A nanobody against a Nudix hydrolase domain-containing protein

The target is a Nudix hydrolase domain-containing protein with the sequence: MRWRTGRQKPTAGRRPRQAARTVVLSPEGEVFLFRSDNSEIGVHWSAPGGGLEPGESPIEGALRELHEETGWTDLRPGPLLCTWEHDFTWHGTPVRQHEHIFLTHGPRREPGDVAAVHRVDGILGWRWWTSAELAAPDVAPLWPPNLADLLAAVRAAAPDPIEPVQLGYVPNRAPSEGA

The starting binder is a nanobody of 126 residues: QVQLVESGGGLVQAGGSLRLSCAASGLSVLFSTPAWFRRAPGKEREFVAAITGLNGNTYYADSVKGRFTISRDHAKNTVSLQMNSLRPEDTAVYYCAANSHANLEFPDDEDEYKFWGQGTRVTVSA

Predicted complex (target, then binder):
């Protein structure tokens, strides 16, 4: 009753890209996200993070991006929350991005003096999101789309960790489909 | 750290129904591929049913299609197997299994599953 293994979806002209992110939870369970606008997928919200540099491990990249994009040098990525893959256009190049998303806890606060980094990275704004806002039926596109359910699983297991989740390929939602 | 605990087994007459439950801790049933397997006396363990994580697609062994329904409850972090029109050949120890992969290519292959419960006995009398 074993299915054949040859069903791997082709990348269809997508360049592989590795990235890492850190979800920061406040003591009240809010999550810190950036707003960006991508030429292929439109407006979306994601945790601090980005592409790995040559030779970086995922946790090293997550740490660097966390510090660069927030200025919160007192925080470090914690345990792996999930991995996922998705497609978008990065600087004119279609990519399939594999993301490692780590979890950490930190106080609710504003980013430091990082406006120049945000301009270079195309970050348009930031916000702390409540769990109710993340779970809203008309929520803006999130990275990953199921972030609210992932964080609900974390809360239900707290203070114990959950097994890191391998989401696999998850298509990005178009804003009109998710709104 | 991961625990899967089955319940709901017992003795039932042929044609009857039972509902098995598997309580999970240390992983999310929404983001895993939970499954039921069974072992009848003197036989190898065999696949019964699975439900994949994000999309909720279900898979069934041919011998149980139309009689058994797998489901999950995200809020309770449980997976269930509703067993209807039971037959004496359904007599087995039923095992809950899971993996932290949201989708598995071969949900009927027991080697795909990392975590296993202790099992619950179902006896179907003639």
């Amino acid at each position: 009753m074993r299915w054949r293994t040859g069903r791997q979806k082709p990348t269809a002209g997508r360049r592989p890209r590795q990235a890492a992110r850190t979800v920061v939870l406040s003591p009240e369970g809010e999550v810190f996200l950036f707003r960006s606008d991508n030429s292929e997928i439109g407006v979306h919200w994601s945790a601090p993070g980005g592409g790995l540099e040559p030779g970086e491990s995922p946790i090293e990249g997550a740490l660097r991006e966390l510090h660069e994009e927030t200025g919160w040098t007192d925080l470090r990525p914690g345990p792996l929350l999930c991995t996922w893959e998705h497609d978008f256009t990065w600087h004119g190049t279609p990519v399939r991005q594999h993301e490692h998303i780590f979890l950490t806890h930190g106080p609710r606060r504003e980013p430091g003096d990082v406006a120049a980094v945000h301009r270079v990275d195309g970050i348009l704004g930031w916000r702390w999101w409540t769990s109710a806002e993340l779970a809203a039926p008309d929520v803006a596109p999130l990275w990953p789309p199921n972030l609210a359910d992932l964080l609900a699983a974390v809360r239900a297991a707290a203070p114990d960790p959950i097994e890191p989740v391998q989401l696999g390929y998850v298509p990005n939602r178009a804003p009109s489909e998710g709104a | 750290q991961v625990q899967l605990v089955e319940s709901g087994g017992g003795l039932v007459q042929a044609g009857g129904s039972l509902r098995l439950s598997c309580a999970a801790s240390g992983l999310s049933v929404l983001f895993s591929t939970p499954a039921w397997f069974r072992r009848a006396p003197g036989k190898e363990r065999e696949f019964v049913a699975a439900i994949t994580g994000l999309n909720g697609n279900t898979y069934y062994a041919d011998s149980v299609k139309g009689r058994f329904t797998i489901s999950r409850d995200h809020a309770k972090n449980t997976v269930s197997l509703q067993m209807n029109s039971l037959r004496p050949e359904d007599t087995a120890v039923y095992y809950c299994a899971a993996n932290s992969h949201a989708n598995l290519e071969f949900p009927d292959d027991e080697d795909e599953y990392k975590f296993w419960g202790q099992g619950t006995r179902v006896t179907v009398s003639a």

Residues are numbered sequentially along each chain, without an antibody scheme. The site comprises the target's helical residues D149 and L150, the nearby N146, and a loop running through E163, V165, Q166 and L167. From the binder's CDR1, F31 lies between helix and loop, while the backbones of CDR1 and CDR3 hydrogen-bond to the loop's main chain. CDR2 touches target L167, and both CDR2 and CDR3 reach the target's N-terminus.

All structures and binding effects here are predictions from computer-built interfaces, not measurements. Each trial alters the working design, the best so far, and is compared with it.

The first trial, F115Y, probably makes a worse binder, according to the prediction. Binder F115, in CDR3, rests against target E163, and with tyrosine there the complex cannot be placed reliably. The rings differ only by a hydroxyl, which suggests little tolerance for extra length or polarity at the tip. Phenylalanine stays.

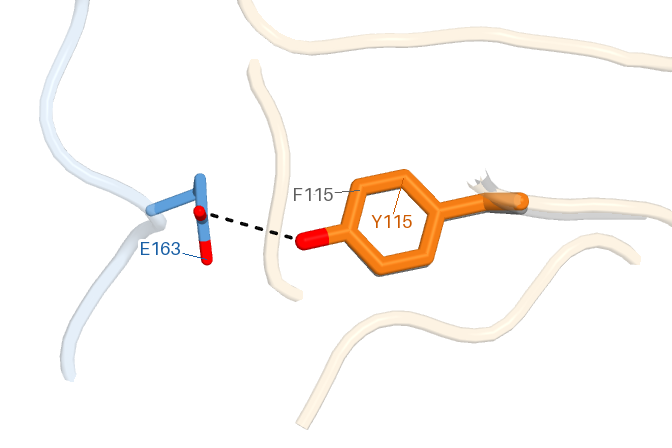
F115Y beside target E163, with the old side chain in gray, the new one in orange and target residues in blue. The close-ups each come from a single predicted structure, whose polar contacts are dashed; only those that persist from model to model count as bonds in the text.

The E105Y variant shows far poorer predicted binding. Binder E105, also in CDR3, only grazes target W3, R4 and T5, yet the tyrosine variant finds no convincing binding mode. Glutamate may suit this arginine-rich stretch through long-range attraction, or the ring may be too bulky. The change is dropped.

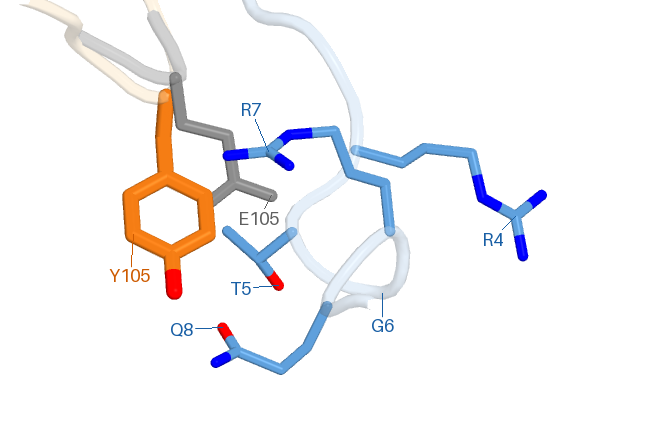
E105Y laid onto the earlier design's pose, near target R4, T5, G6, R7 and Q8.

Carrying A102F, the binder is expected to bind the target far less readily. Its A102 shares a main-chain hydrogen bond with target Q166 and touches L167, whereas the variant has no dependable placement. Where backbones approach so closely, there is plausibly room for a methyl group but not a benzyl group. Alanine is retained.

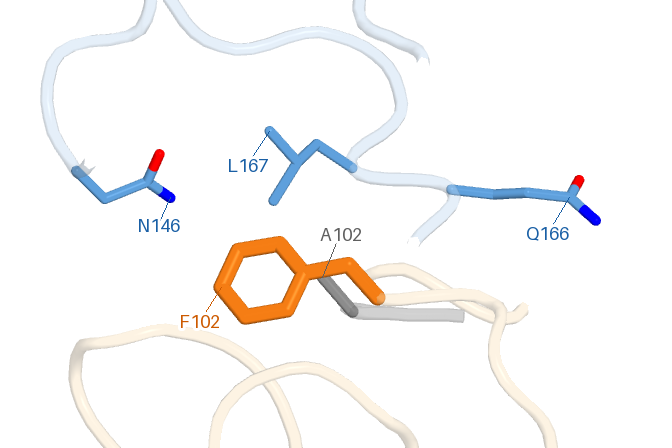
A102F with target N146, Q166 and L167.

Introduced into the binder, L54N gives a computed affinity that is severely compromised. This CDR2 leucine makes a nonpolar contact with target L167, and with asparagine the complex becomes uncertain. An amide of similar size is costly to withdraw from water, and a leucine side chain offers it no hydrogen bond in return, which may explain the loss. L54 stays.

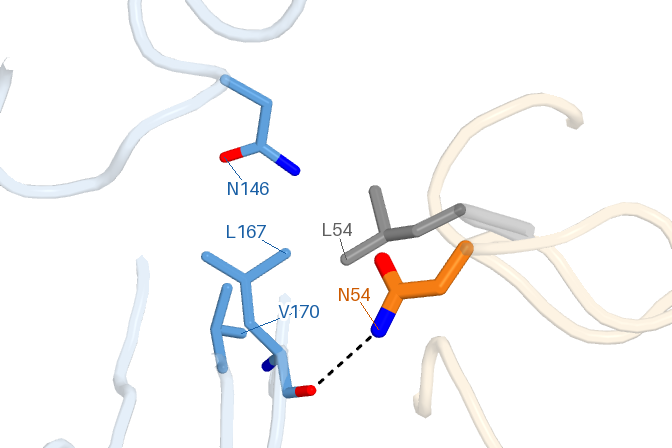
L54N with target N146, L167 and V170.

Given D109S, binding is expected to be essentially unaltered. Binder D109 forms a salt bridge with target R2, while serine makes no lasting contact. The ion pair apparently contributes little, as is common near a chain end, where water competes and ordering a mobile segment has a cost. The working design keeps D109.

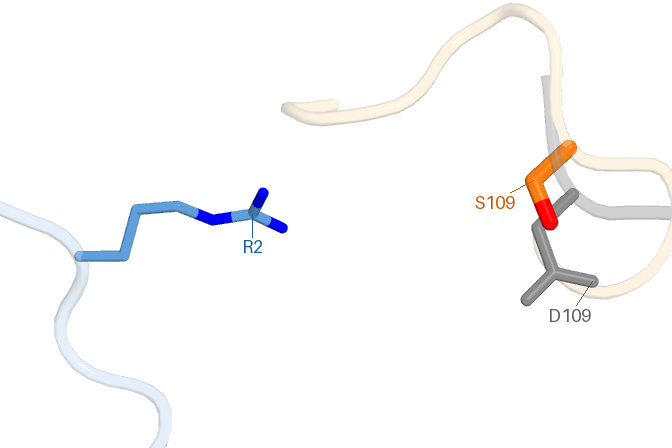
D109S with target R2.

E105H is predicted to make a much worse binder. The light touch of binder E105 on target W3, R4 and T5 gives way to an ill-defined complex. Histidine, like tyrosine, removes a negative charge and adds a ring, so either could be responsible. The sparse contacts do not explain so large an effect. Glutamate remains.

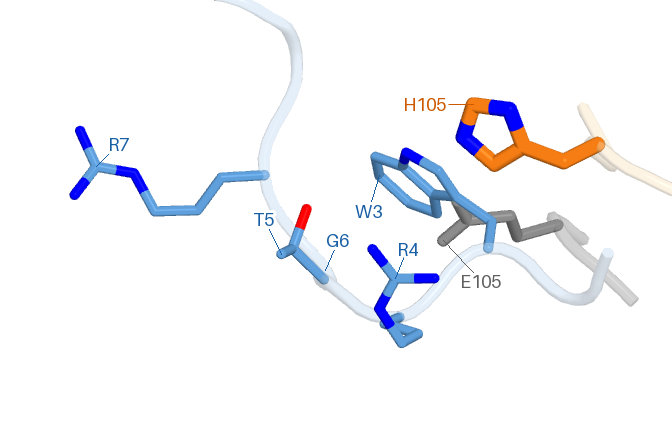
E105H with target W3, R4, T5, G6 and R7.

The S100N/A102H variant shows poorer modelled binding. Binder S100 and A102 both bond through their backbones to target Q166, and they lie against E163 and L167 respectively. The variant yields no trustworthy arrangement. Larger side chains may disturb this close pairing, though the two changes cannot be judged separately. Neither is kept.

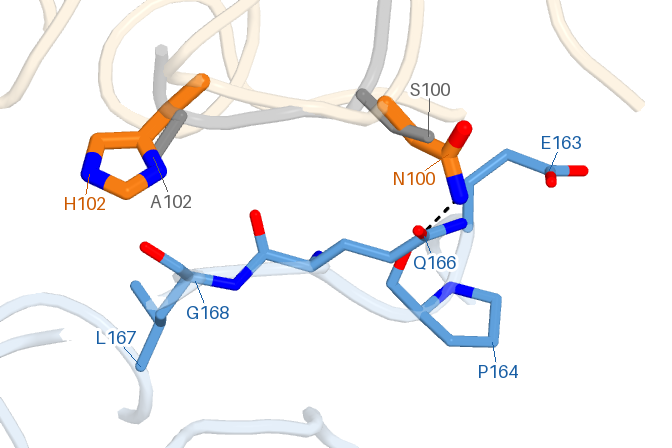
S100N/A102H with target E163, P164, Q166, L167 and G168.

With L54I, the binder is predicted to engage the target less readily. Leucine reaches target L167, but isoleucine holds no consistent contact. The isomers are similarly hydrophobic, so shape is the likely cause: isoleucine branches nearer the backbone and presents less bulk at its far end. Leucine is retained.

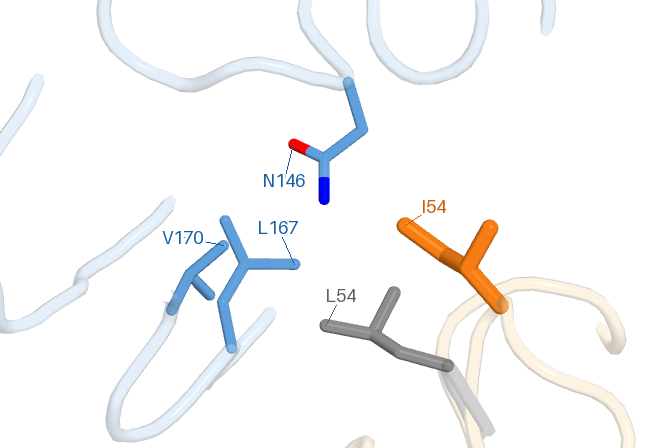
L54I with target N146, L167 and V170.

Placed in the binder, L54G gives a sharply reduced predicted affinity and is set aside. Glycine removes the side chain that meets target L167, and no reliable complex remains. Together, the replacements at binder position 54 suggest that nonpolar bulk matters most, since glycine and asparagine cost more than isoleucine, and that leucine's shape adds a further advantage.

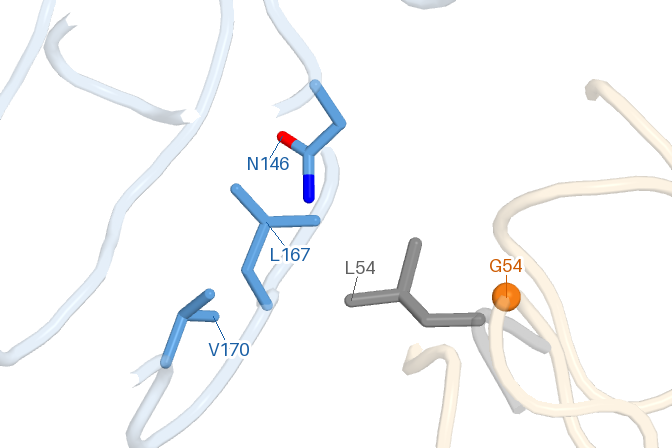
L54G laid onto the earlier design's pose, with target N146, L167 and V170.

Given P107F, the expected binding is greatly diminished. Binder P107 lies against target W3, a familiar pairing of proline with an aromatic face, and the variant cannot be positioned with confidence. Phenylalanine is larger and also releases proline's restraint on the backbone, so it may upset the shape of CDR3. Proline stays.

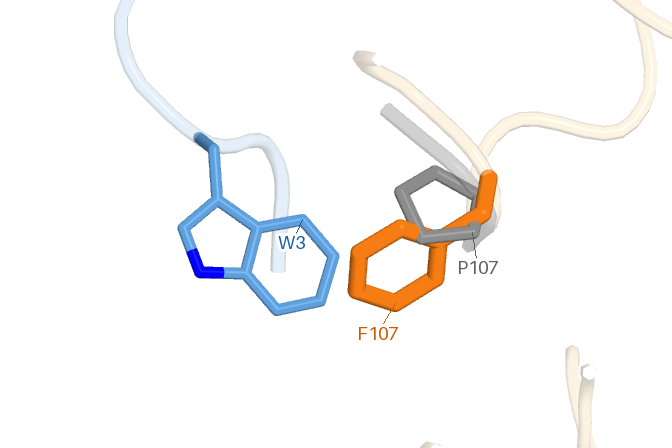
P107F laid onto the earlier design's pose, with target W3.

G26Y/F106A is computed to be a probable improvement in binding. In CDR1, Y26 preserves glycine's main-chain hydrogen bond with target E163 and adds packing against D160. In CDR3, A106 gives up the contacts of phenylalanine with target R2 and R4, and the binder shifts on the site. The benefit could come from the added ring, the removed ring or the repositioning. Both changes enter the working design.

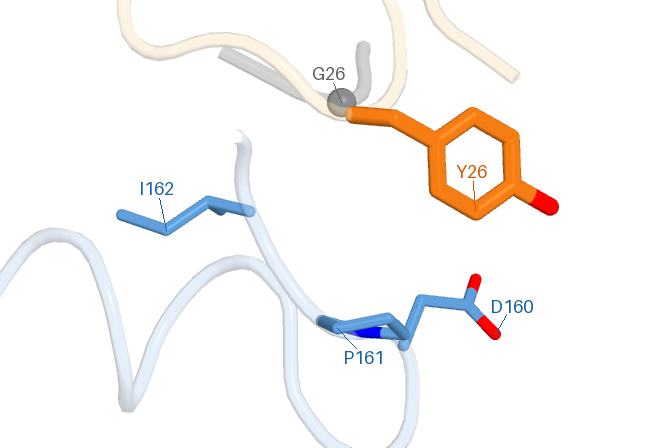
G26Y with target D160, P161 and I162.

The S28R variant shows far poorer predicted binding than this new working design. Binder S28, in CDR1, just brushes A153 on the target helix, and arginine leaves the binding mode unresolved. A long, charged side chain is probably hard to accommodate against so close and nonpolar a surface. The change is discarded.

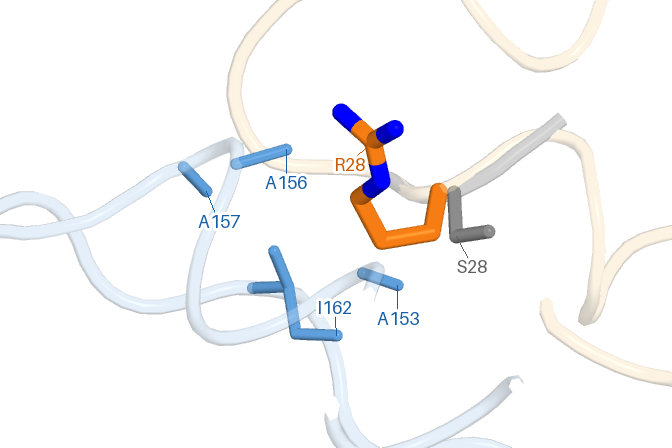
S28R laid onto the earlier design's pose, with target A153, A156, A157 and I162.

Bearing S28P, the binder is modelled as binding the target more readily. Where serine hardly reaches target A153, proline nestles against A153, I162 and V165, spanning helix and loop. The binder moves, bringing its Y26 onto target A157, its L27 onto E163 and its L54 onto V170, while its S100 loses a hydrogen bond to the backbone of target P164. A compact nonpolar ring seems to suit this patch, and it may also stiffen CDR1. S28P is carried forward.

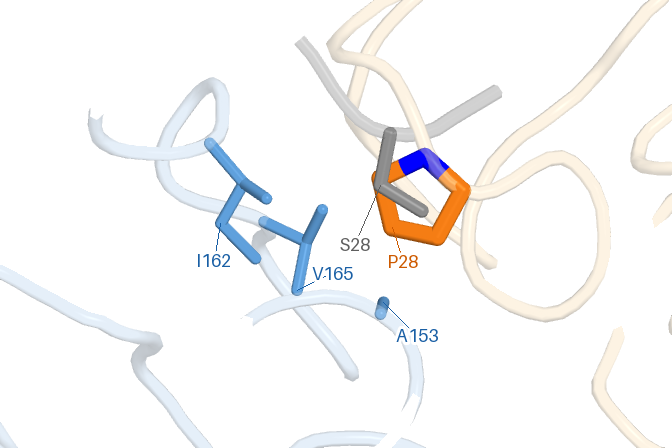
S28P with target A153, I162 and V165.

Introduced into the working design, Y26N gives a predicted affinity that is roughly conserved. Binder Y26 lies against target A157 and D160 and hydrogen-bonds to D160. Asparagine loses these contacts but retains the main-chain bond with target E163, and binder H101 gains a contact with target T5. The ring's contacts therefore appear dispensable, or are compensated, which cautions against crediting tyrosine for the gain from G26Y/F106A. Y26 stays.

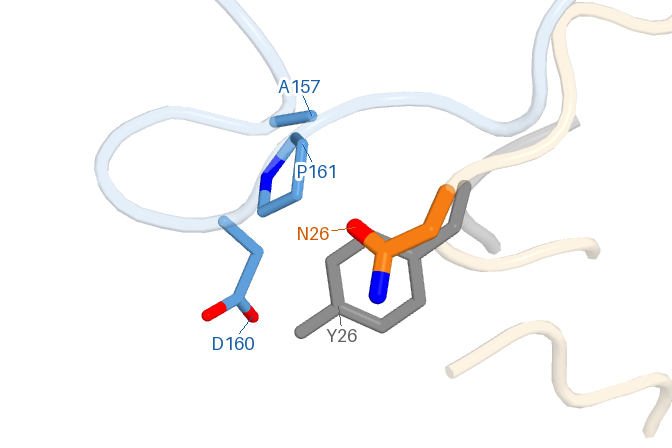
Y26N with target A157, D160 and P161.

Given F31K/Y113Q, binding is expected to be much diminished. Binder F31 sits among target N146, D149, L150, V165 and L167, whereas binder Y113 has no persistent contact, and the variant has no credible placement. Putting a charge into a largely hydrophobic hollow is the obvious suspect, but Y113 might support CDR3 from within the binder, so the blame cannot be assigned. Both changes are dropped.

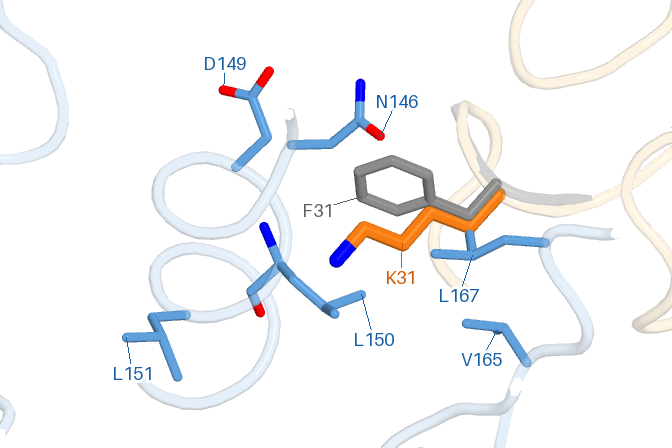
F31K laid onto the earlier design's pose, with target N146, D149, L150, L151, V165 and L167.

P28V/F31S, by prediction, makes a far worse binder. Binder P28 and F31 cover adjoining surfaces that meet at target V165, and without them the complex is poorly defined. Serine would leave most of the phenylalanine's space empty, and valine lacks proline's backbone constraint. Both trials that replace F31 fare badly, which fits an anchoring role, although neither isolates it. The working design is unchanged.

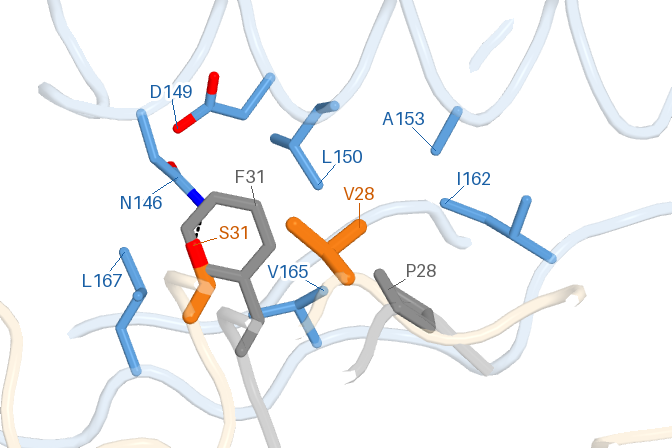
P28V/F31S with target N146, D149, L150, A153, I162, V165 and L167.

The N99S/S100R variant shows poorer computed binding. Binder position 99 makes no regular target contact in either form. R100 keeps serine's main-chain bond with target Q166, packs against that residue and forms a salt bridge with E163. Elsewhere, however, binder K114 loses its own salt bridge with E163, binder H74 its hydrogen bond to target D149, and binder L54 its contact with target V170. Arginine may simply displace an existing partner while unsettling the interface, though N99S could also contribute. The pair is not adopted.

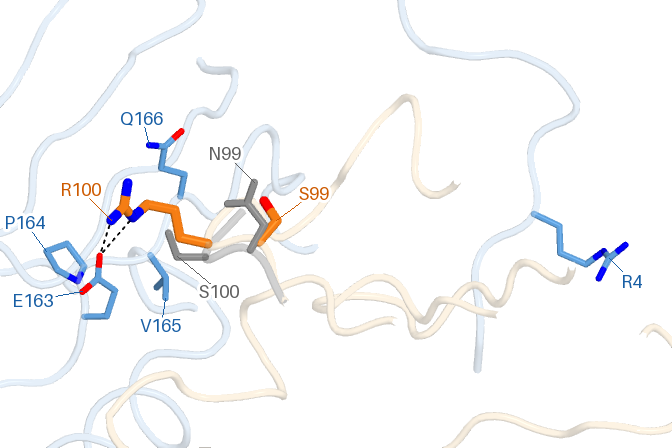
N99S/S100R with target R4, E163, P164, V165 and Q166.

With H101N, the binder is predicted to bind the target more readily. Binder H101 both touches and hydrogen-bonds to target Q166, and asparagine keeps only the packing. As the binder shifts, its S100 regains the hydrogen bond to the backbone of target P164 and meets V165, while its A102 leaves target L167. The smaller side chain may let CDR3 settle more favorably along the target loop, outweighing the lost bond. H101N is kept.

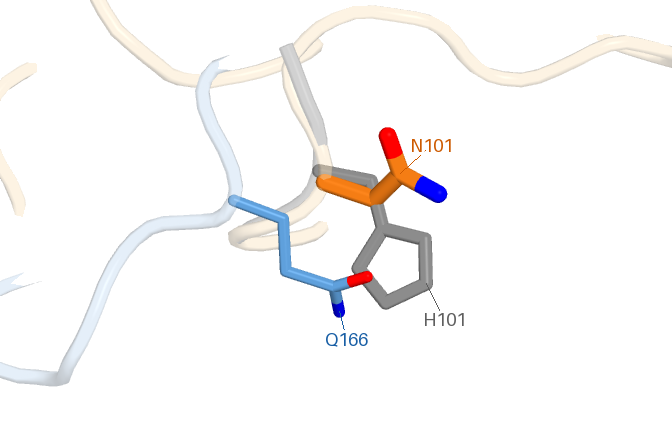
H101N with target Q166, the old binder laid onto the new pose.

The best design overall carries G26Y/S28P/H101N/F106A and is predicted to bind far better than the start, with a confidently modelled interface. Its sequence is: QVQLVESGGGLVQAGGSLRLSCAASYLPVLFSTPAWFRRAPGKEREFVAAITGLNGNTYYADSVKGRFTISRDHAKNTVSLQMNSLRPEDTAVYYCAANSNANLEAPDDEDEYKFWGQGTRVTVSA

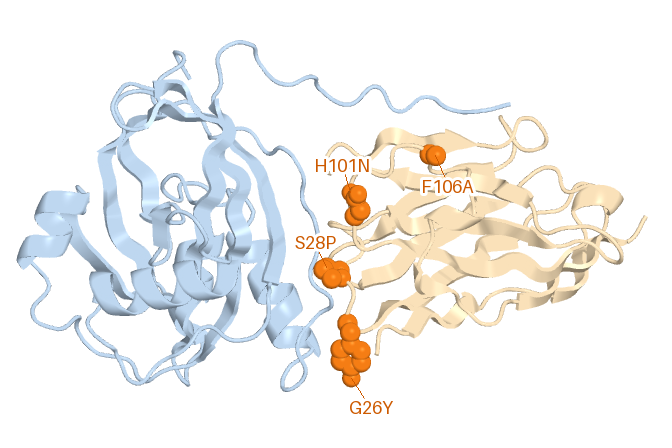
The whole final complex, with the target in pale blue, the binder in pale orange and the side chains that differ from the start as orange spheres.

The predictions favor a binder that covers the nonpolar surface between the target's helix and the loop that follows it. Proline at binder position 28 fits against target A153, I162 and V165, and phenylalanine at 31 appears to anchor the adjoining surface around L150, V165 and L167. Binder position 54, which ends beside target V170, prefers leucine to a polar, absent or differently branched side chain.

They also favor close main-chain pairing with the target loop, through binder position 26 at E163 and positions 100 and 102 at Q166. Position 26 accepts tyrosine or asparagine, while the modest side chains of S100, N101 and A102 make the best combination tried in CDR3. Binder K114 supplies a countercharge to target E163, and binder position 115 does better beside it as phenylalanine than as tyrosine. Near the target's N-terminus, the salt bridge from binder D109 is dispensable and the best design does without F106, yet E105 and P107 tolerate none of the replacements tried in the starting binder.

The changes to avoid, on these predictions, are aromatic rings at binder positions 102, 105 and 107, arginine at 28, and probably any polar replacement for F31. An added salt bridge or hydrogen bond is no assurance of better predicted binding at this site, where nonpolar fit and backbone pairing seem to count for more.